Substitutions in a minibinder against a Lactobacillaceae glycosyltransferase

The target was a glycosyltransferase, a sugar-transferring enzyme, from Lactobacillaceae, and the sequence used may be a single domain of it. The site was a largely helical surface of aromatic and aliphatic side chains bordered by acidic ones. All structures were models, and every effect on binding was predicted by evaluating the modelled interfaces, without measurement.

Target sequence: MTIKSGTISSLTNHVIIMVSRIDIQQKGLDLLVKIAANIPDDWEIRLAGSGPDENKLRNLISQMNVNNKLKLTGSLTDEQLAIHYQTSSIFMMTSRWEGLPLVIGEAMSFGLPVISMNNTGAQEFLNGGEFGILTQDHRVHDLNIKLDTLMYSPSIRDYWANQALQRSHDFSLSDVTNQWQRLFKELSL

Starting binder: MSEEEKVRRLLSIMYFAVKLLISNGGLSDDAIEEIKKVLEKVKKKFGDEFDEEIRELEELIRRR

The two are predicted to dock like this:
């Protein structure tokens, strides 16, 4: 994964983003639709991506009457994706399972607060909650409560954005190599 | 934080960074050589203490 170094978000737009393949079960997009039903009218969720369940997801969005709150952008180019991150204020992930959620690392490099359903991949990226918000389980209610703290408080968004930027530097191989060089000097190696 | 805790933390961070690079198709032979030098120094200083972590990282590189 190439983490783009670019203009970080101002965190002022009332936009929550997700970036994922459209696979309802793995990515918890059924849970996302329920979350969208509970966000304030002046916020929206934008989901970038495509996949086999796109028509099914559109039907679910219509059934739940959340067309004005949950927008599907389709697949984005790298440049469009950078803008997608830059013009949002919160990155969210509703996945039930993830192997390697590179999109969390990307969102962090743009200075986005990260909130995620608890899964192994998110646990690793967020270091158990040190660098982002993890739910206790996969329940919509828990995520909505925690998401509310980000939506209603610019200062809480600022705090978690700083944590995310800090973490994003941990994953550059050059930064990892530099940390080893410093440690070896401390150990006289 | 103890020397051992620092090493364990950096091994975890390196594992994740390598995992990301492999997924993106970006792990070069030069990077692999540098990682192996790091692992050799850790083994030399600490003996078998980090064998599990080192084995997991070597396997990740091998299966790339």
């Amino acid at each position: 994964m190439t983490i783009k170094s670019g203009t970080i978000s101002s965190l002022t737009n009332h936009v929550i983003i997700m970036v994922s393949r459209i696979d309802i079960q793995q990515k918890g997009l059924d849970l996302l639709v329920k979350i969208a039903a509970n966000i304030p009218d002046d916020w929206e969720i934008r989901l970038a991506g495509s996949g086999p369940d796109e028509n099914k997801l559109r039907n679910l969005i219509s059934q739940m009457n959340v067309n004005n709150k949950l927008k599907l952008t389709g697949s984005l180019t790298d440049e469009q994706l950078a803008i997608h991150y830059q013009t949002s204020s919160i990155f969210m992930m509703t996945s039930r399972w993830e192997g390697l959620p590179l999109v969390i690392g990307e969102a962090m490099s743009f200075g986005l607060p990260v909130i995620s359903m608890n899964n192994t991949g998110a646990q690793e990226f967020l270091n158990g909650g040190e660098f982002g918000i993890l739910t206790q389980d996969h329940r919509v209610h828990d995520l909505n409560i925690k998401l509310d703290t980000l939506m209603y408080s610019p200062s809480i968004r600022d705090y978690w954005a700083n944590q995310a930027l800090q973490r994003s530097h941990d994953f550059s191989l050059s930064d990892v190599t530099n940390q080893w060089q410093r440690l070896f000097k401390e150990l006289s190696l | 934080m103890s020397e051992e805790e620092k090493v364990r933390r950096l091994l975890s961070i390196m594992y994740f960074a390598v995992k990301l690079l492999i997924s993106n198709g970006g792990l070069s032979d030069d990077a692999i050589e540098e990682i192996k030098k790091v692992l050799e120094k850790v083994k030399k200083k600490f003996g078998d203490e980090f064998d599990e972590e080192i084995r997991e990282l070597e396997e990740l590189i091998r299966r790339r």

The binder had 64 residues, so higher numbers always belong to the target, and lower ones to the binder unless stated otherwise. Its first helix lay across the target's F125, F171, V176, W180 and L183, while its second covered W180, F184, L187 and L189. Each mutant was compared with the working design, the best so far, which at first was the starting binder.

The first mutant was K6Q/L10D. K6 had lain against L183 and formed a salt bridge with E186, while L10 touched Q179, W180 and L183. The pair was predicted to be very harmful, and the mutant could not be placed reliably on the target. Glutamine lacks the charge for the bridge, and aspartate is costly to bury among nonpolar groups, so either may have contributed.

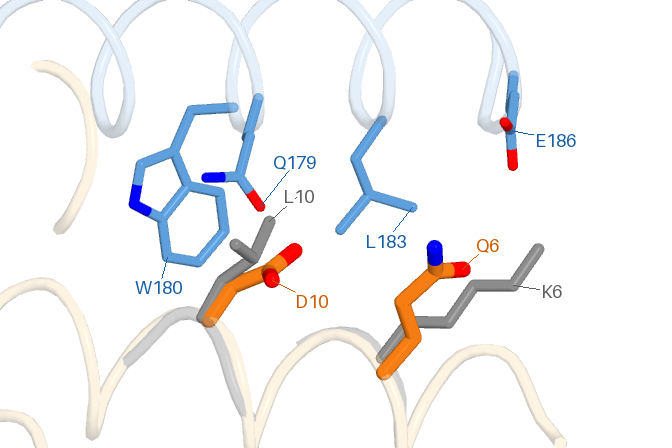
K6Q/L10D overlaid on the earlier pose near Q179, W180, L183 and E186, with old side chains gray, new ones orange and target residues blue. In every panel, a dashed line is a polar contact in that particular model; only those that persist from model to model count as bonds in the text.

L10M/L20F changed the same leucine along with L20, which only grazed the target's M1 and F171. The calculation favored this mutant, and it became the working design. M10 kept the leucine's partners, while F20 reached the target's I3, L100, L102, F125 and F171. Nearby, F16 gained R167 and D170, and K19 gained E124. The ring plausibly filled spare hydrophobic space, although its effect was not separated from that of M10.

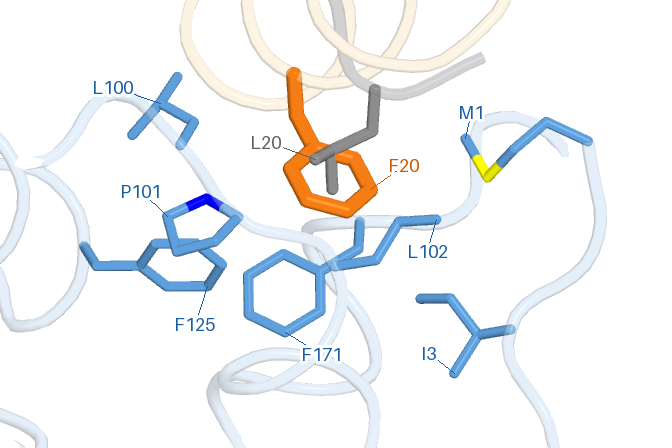
L20F with the target's I3, L100, L102, F125 and F171.

In F16L/S23N, the outgoing phenylalanine had touched L100, E124, F125, R167, D170 and F171, whereas S23 just brushed L100. This mutant was expected to be a weaker binder and was dropped. The binder shifted, placing L16 against G105, E106, F125 and F171 and leaving N23 with only faint contacts. New salt bridges, R9 to E124 and K19 to E106, apparently did not make up for the packing lost in the move.

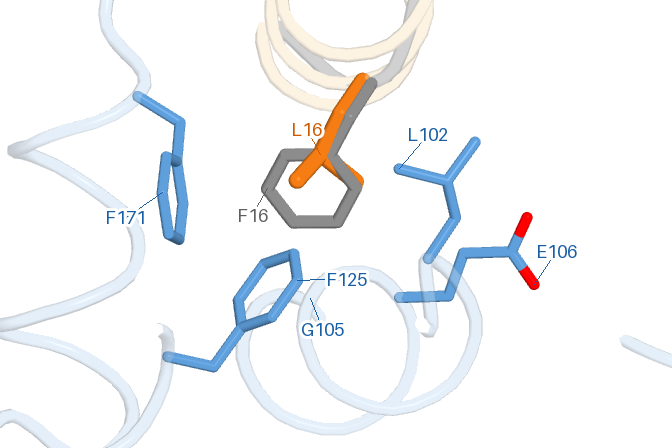
F16L near G105, E106, F125 and F171, with the old binder overlaid on the new pose.

M10I/I13L altered the methionine on Q179, W180 and L183 and an isoleucine that touched D170 and V176. The calculation strongly disfavored it. I10 kept the same partners, but L13 retained only V176, and in a shifted pose F16 lost L100, R167 and D170. Even among similar nonpolar residues, moving a branch point can change how a helix sits, which may have happened here.

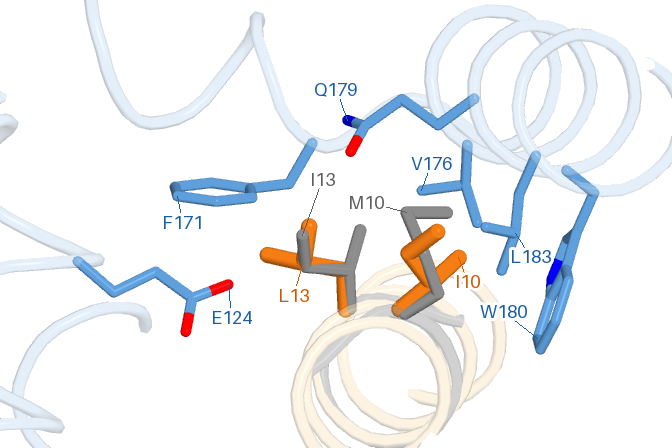
M10I/I13L near V176, Q179, W180 and L183, with the old binder overlaid on the new pose.

Next came F16Y/N24L, involving the extensively packed F16 and an asparagine that touched L102 and hydrogen-bonded to the backbone of L100. The substitutions were predicted to be harmful. Y16 contacted only E124, and L24 stayed on L102 without the hydrogen bond. The added hydroxyl may have fitted poorly among nonpolar neighbors, and a leucine side chain cannot replace a polar link.

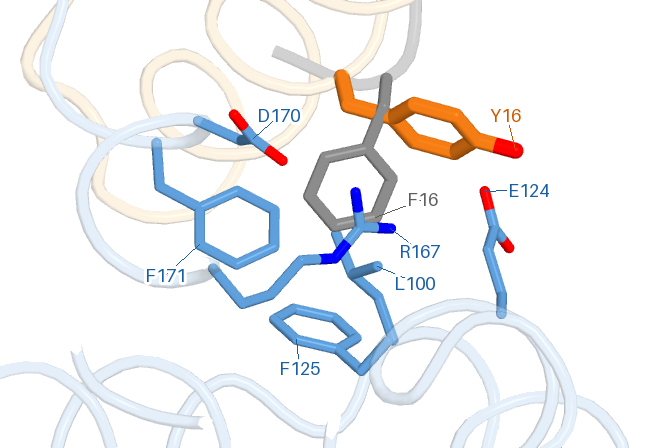
F16Y with L100, E124, F125, R167, D170 and F171.

E3S/L11F/L27V replaced E3, which rested on L187, L11, which rested on W180, and a loop leucine with no consistent target contact. A much weaker binder was expected, and no dependable binding arrangement emerged. Serine offers less packing surface and phenylalanine might crowd W180, but the cause could not be assigned.

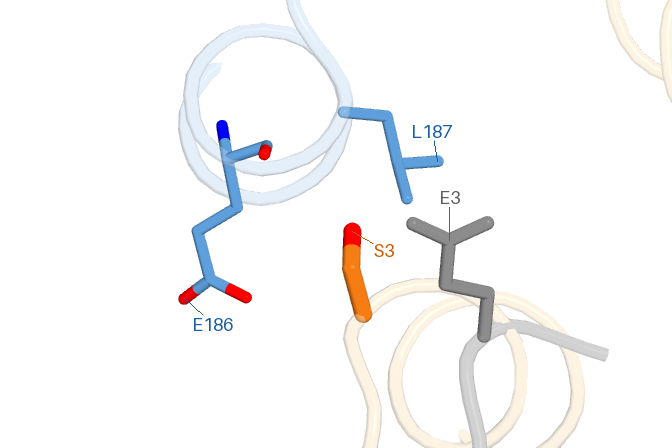
E3S near E186 and L187, overlaid on the earlier pose.

F16L/F20I removed both of the rings that shared L100, F125 and F171. This was predicted to be very helpful, and the mutant became the working design. The binder shifted, with L16 settling among L102, G105, E106, F125 and F171, and I20 moving to S109. I13 gained L100, while R9 and K19 formed salt bridges with E124 and D78. Since F16L had been disfavored in a mutant that kept F20 and carried N23, its value seemed to depend on its neighbors. Shrinking both rings perhaps let the helix seat better.

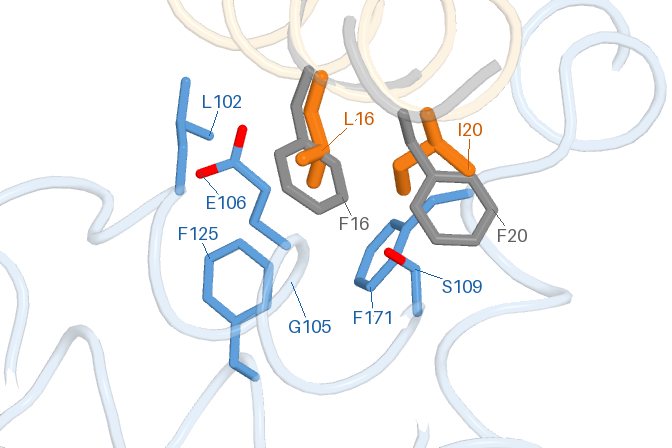
F16L/F20I near L102, G105, E106, S109, F125 and F171, with the old binder overlaid on the new pose.

M10Y/L11I changed two residues that lay against W180, with M10 also touching Q179 and L183. The calculation disfavored the pair. Both new side chains kept the old partners, so the contacts offered no explanation. A rigid ring or a branch close to the backbone may simply have fitted less comfortably.

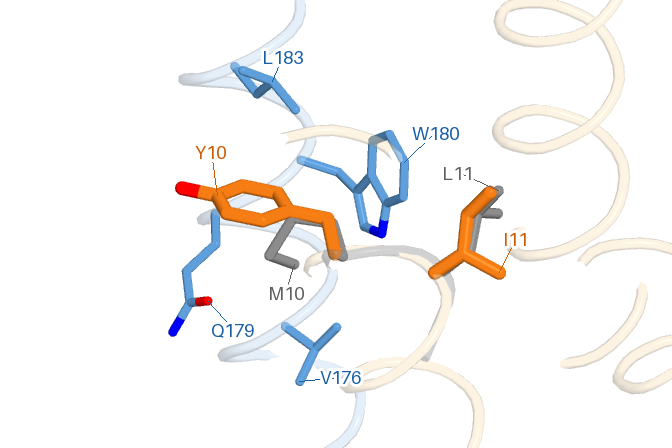
M10Y/L11I with V176, Q179, W180 and L183.

In M14L/S23N/V38I, the methionine had touched V176 and W180, the serine had skimmed the target's T7 and F110, and the valine had met W180 and F184. The mutant was expected to be a stronger binder and was carried forward as the working design. L14 kept only V176, N23 settled against F110, and I38 held both aromatic partners. The backbone of M10 also gained a hydrogen bond to W180. Slightly larger residues at 23 and 38 may have closed gaps, but no substitution was tested alone.

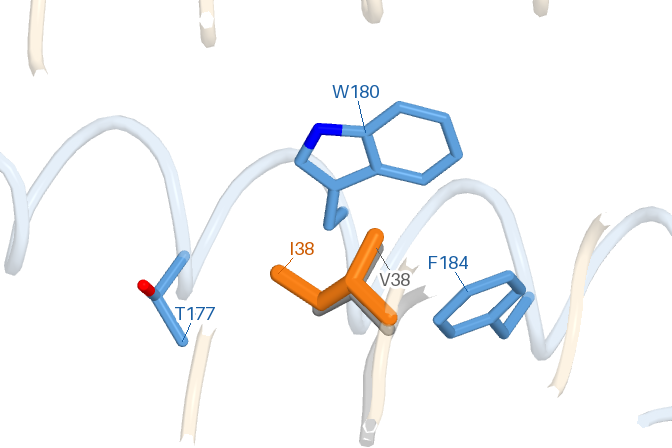
V38I with T177, W180 and F184.

A17Y/K19R/F46I involved an alanine facing V176, a lysine bridging D78 and E106, and a phenylalanine on L187. The combination was predicted to be very harmful. Y17 added L102, F171 and S172, R19 kept both bridges, and I46 added F184 and L189. However, R9 lost L100, I13 lost V176, and the M10 hydrogen bond disappeared. Tyrosine in an alanine's space may have wedged the helix away, a reminder that extra contacts need not improve the fit.

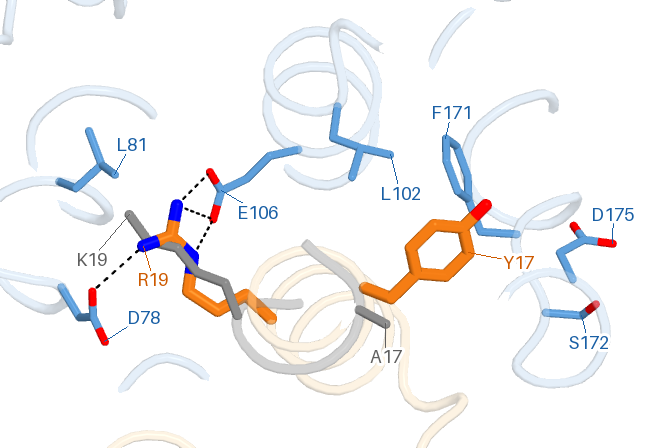
A17Y/K19R with D78, E106, L102, F171 and S172.

S12G/I13F exchanged a serine on L102 and an isoleucine on L100 and V176. It was predicted to be harmless but no improvement, so the working design stood. G12 had only slight contact with L100 and L102, while F13 added F125 and F171. A gain from the ring could have offset a loss from glycine, or both could have been neutral.

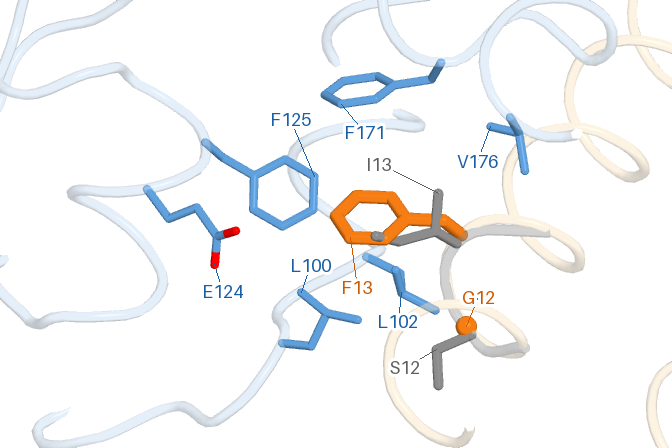
S12G/I13F with L100, L102, F125, F171 and V176.

E3F/L11K returned to the glutamate on L187 and the leucine on W180. The calculation disfavored it by a wide margin. F3 added L183, but K11 hardly reached W180. Trading nonpolar cover on the tryptophan for a charged group was a likely cost.

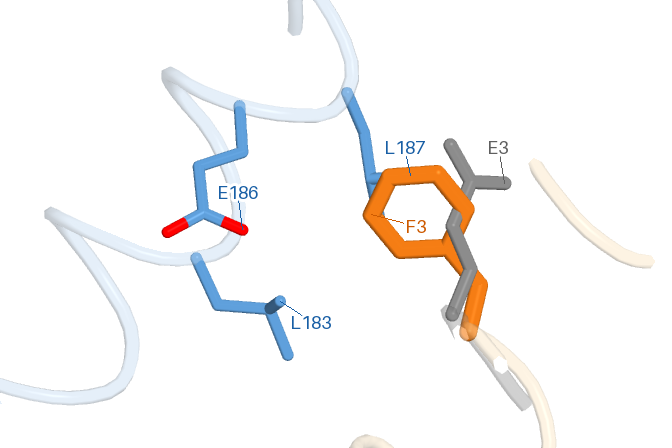
E3F with L183, E186 and L187.

I13F/A31D/L57I combined the substitution facing L100 and V176 with changes to A31, at the fringe of L173, and L57, which had no regular target partner. The calculation had no real preference, and the mutant was not kept. F13 again reached F125 and F171, D31 touched L173, and I57 made no lasting contact. The added contacts seemed to bring little net benefit.

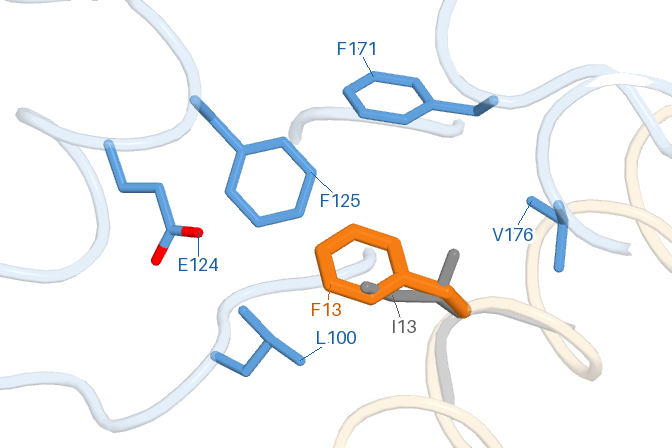
I13F with L100, F125, F171 and V176.

S12H/K19E/I20A replaced the serine on L102, the lysine paired with D78 and E106, and the isoleucine on S109. This mutant was expected to be a far weaker binder, and its position on the target was uncertain. Glutamate at 19 would face two acids, making repulsion a plausible cause, though the bulkier H12 and smaller A20 could also have mattered.

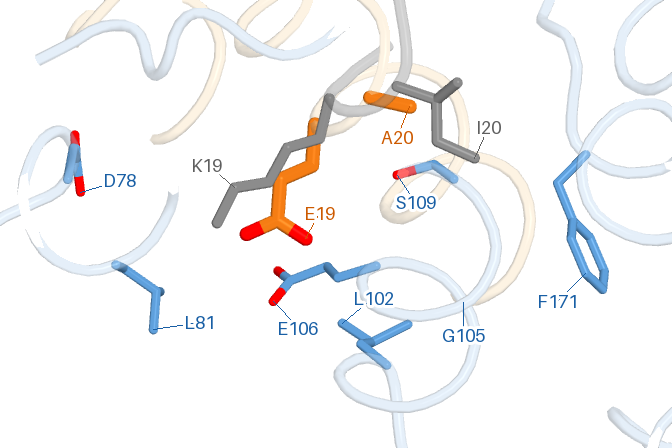
K19E/I20A with D78, E106 and S109.

K6Y/L11Y put tyrosines in place of the lysine on L183 and E186 and the leucine on W180. The pair was predicted to be highly harmful. Y6 kept L183 but lost the salt bridge, and Y11 made only glancing contact with W180. Aromatic bulk apparently replaced neither the charge nor the leucine's fit.

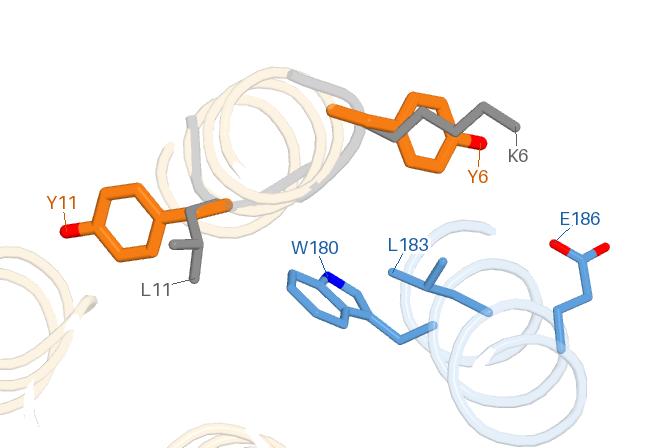
K6Y/L11Y with W180, L183 and E186.

On the second helix, E34W/I38E changed a glutamate that grazed L173 and T177 and the isoleucine on W180 and F184. A weaker binder was expected. W34 lay against T177 and W180, and E38 kept both aromatic partners and hydrogen-bonded to W180, while I35 lost L173. That bond probably did not repay the cost of stripping water from a carboxylate.

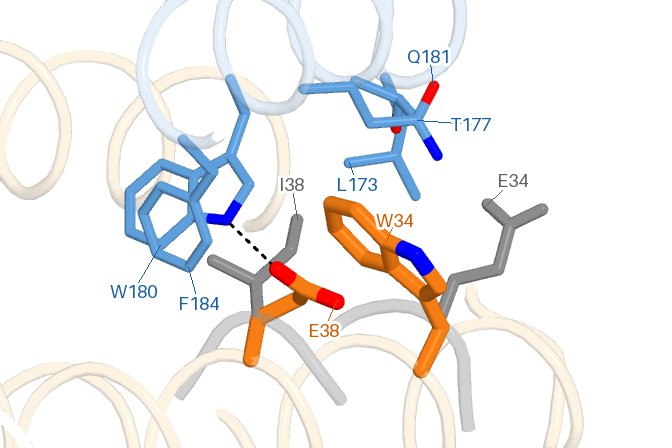
E34W/I38E with L173, T177, W180 and F184.

I13F/L60V changed the isoleucine on L100 and V176 together with a third-helix leucine that just reached D78. It was predicted to be harmless, with no clear gain, and was set aside. F13 added F125 and F171 as before, and V60 lost touch with the target. Similar outcomes with different companions suggested that position 13 had room for a ring but did not need one.

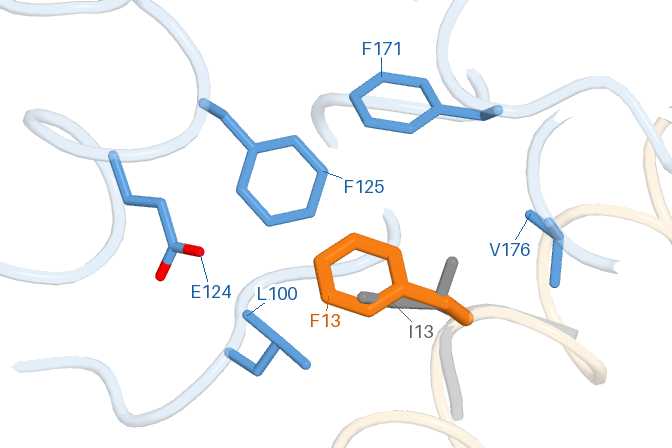
I13F beside L100, E124, F125, F171 and V176.

K6G/N23E replaced the lysine on L183 and E186 and the asparagine on F110. The calculation strongly disfavored it. G6 made no stable contact, and E23 stayed on F110 but brought its negative charge close to E106. The lost bridge, the repulsion and glycine's tendency to loosen helices could all have contributed.

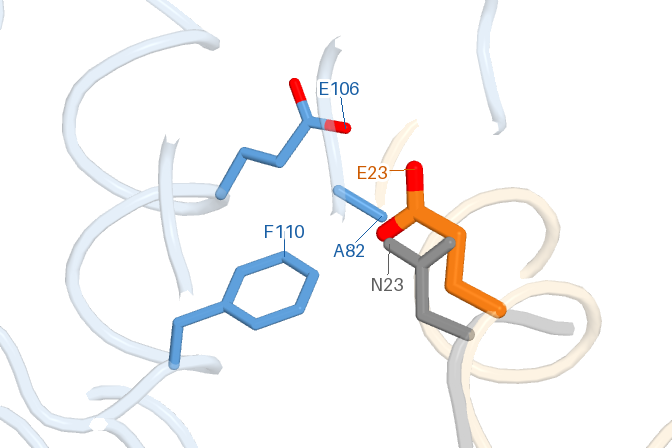
N23E with A82, E106 and F110.

The best design overall was therefore the one reached with M14L/S23N/V38I, which carried L10M/M14L/F16L/L20I/S23N/V38I relative to the start. It was expected to be a much stronger binder than the starting design, and its interface was modelled with confidence.

Final binder: MSEEEKVRRMLSILYLAVKILINNGGLSDDAIEEIKKILEKVKKKFGDEFDEEIRELEELIRRR

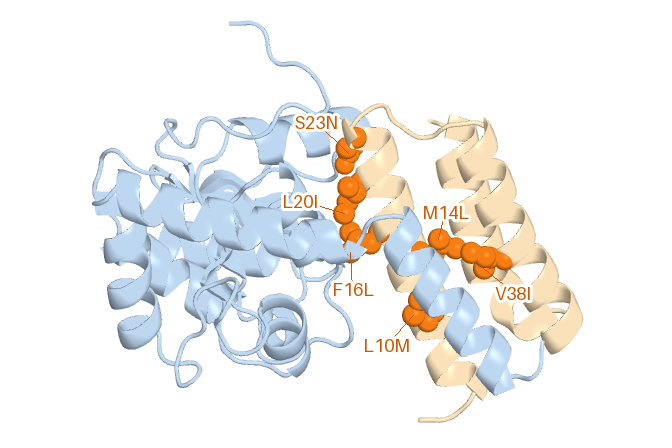
The final complex, with the target pale blue, the binder pale orange and side chains that differ from the start shown as orange spheres.

For this target, the predictions favored moderately sized nonpolar side chains at the center of the interface: M10, L11, I38 and V42 around W180, with I13, L14 and A17 at V176. Further along the first helix, they favored L16 against L102, F125 and F171 together with I20 at S109, over phenylalanines at both positions. N23 on F110 and F46 on L187 extended the modelled interface. Around the edge, the favored design matched target acids with positive charges: K6 with E186, R9 with E124, K19 with D78 and E106, and R63 with D78.

The predictions argued against acids at binder positions 10, 19, 23 and 38, against giving up K6 or L11, and against tyrosine at 10, 11, 16 or 17, while phenylalanine at 13 was tolerated. Because substitutions always came in groups, these preferences are inferences, and they are firmest where several mutants agreed, as at positions 6, 11 and 13.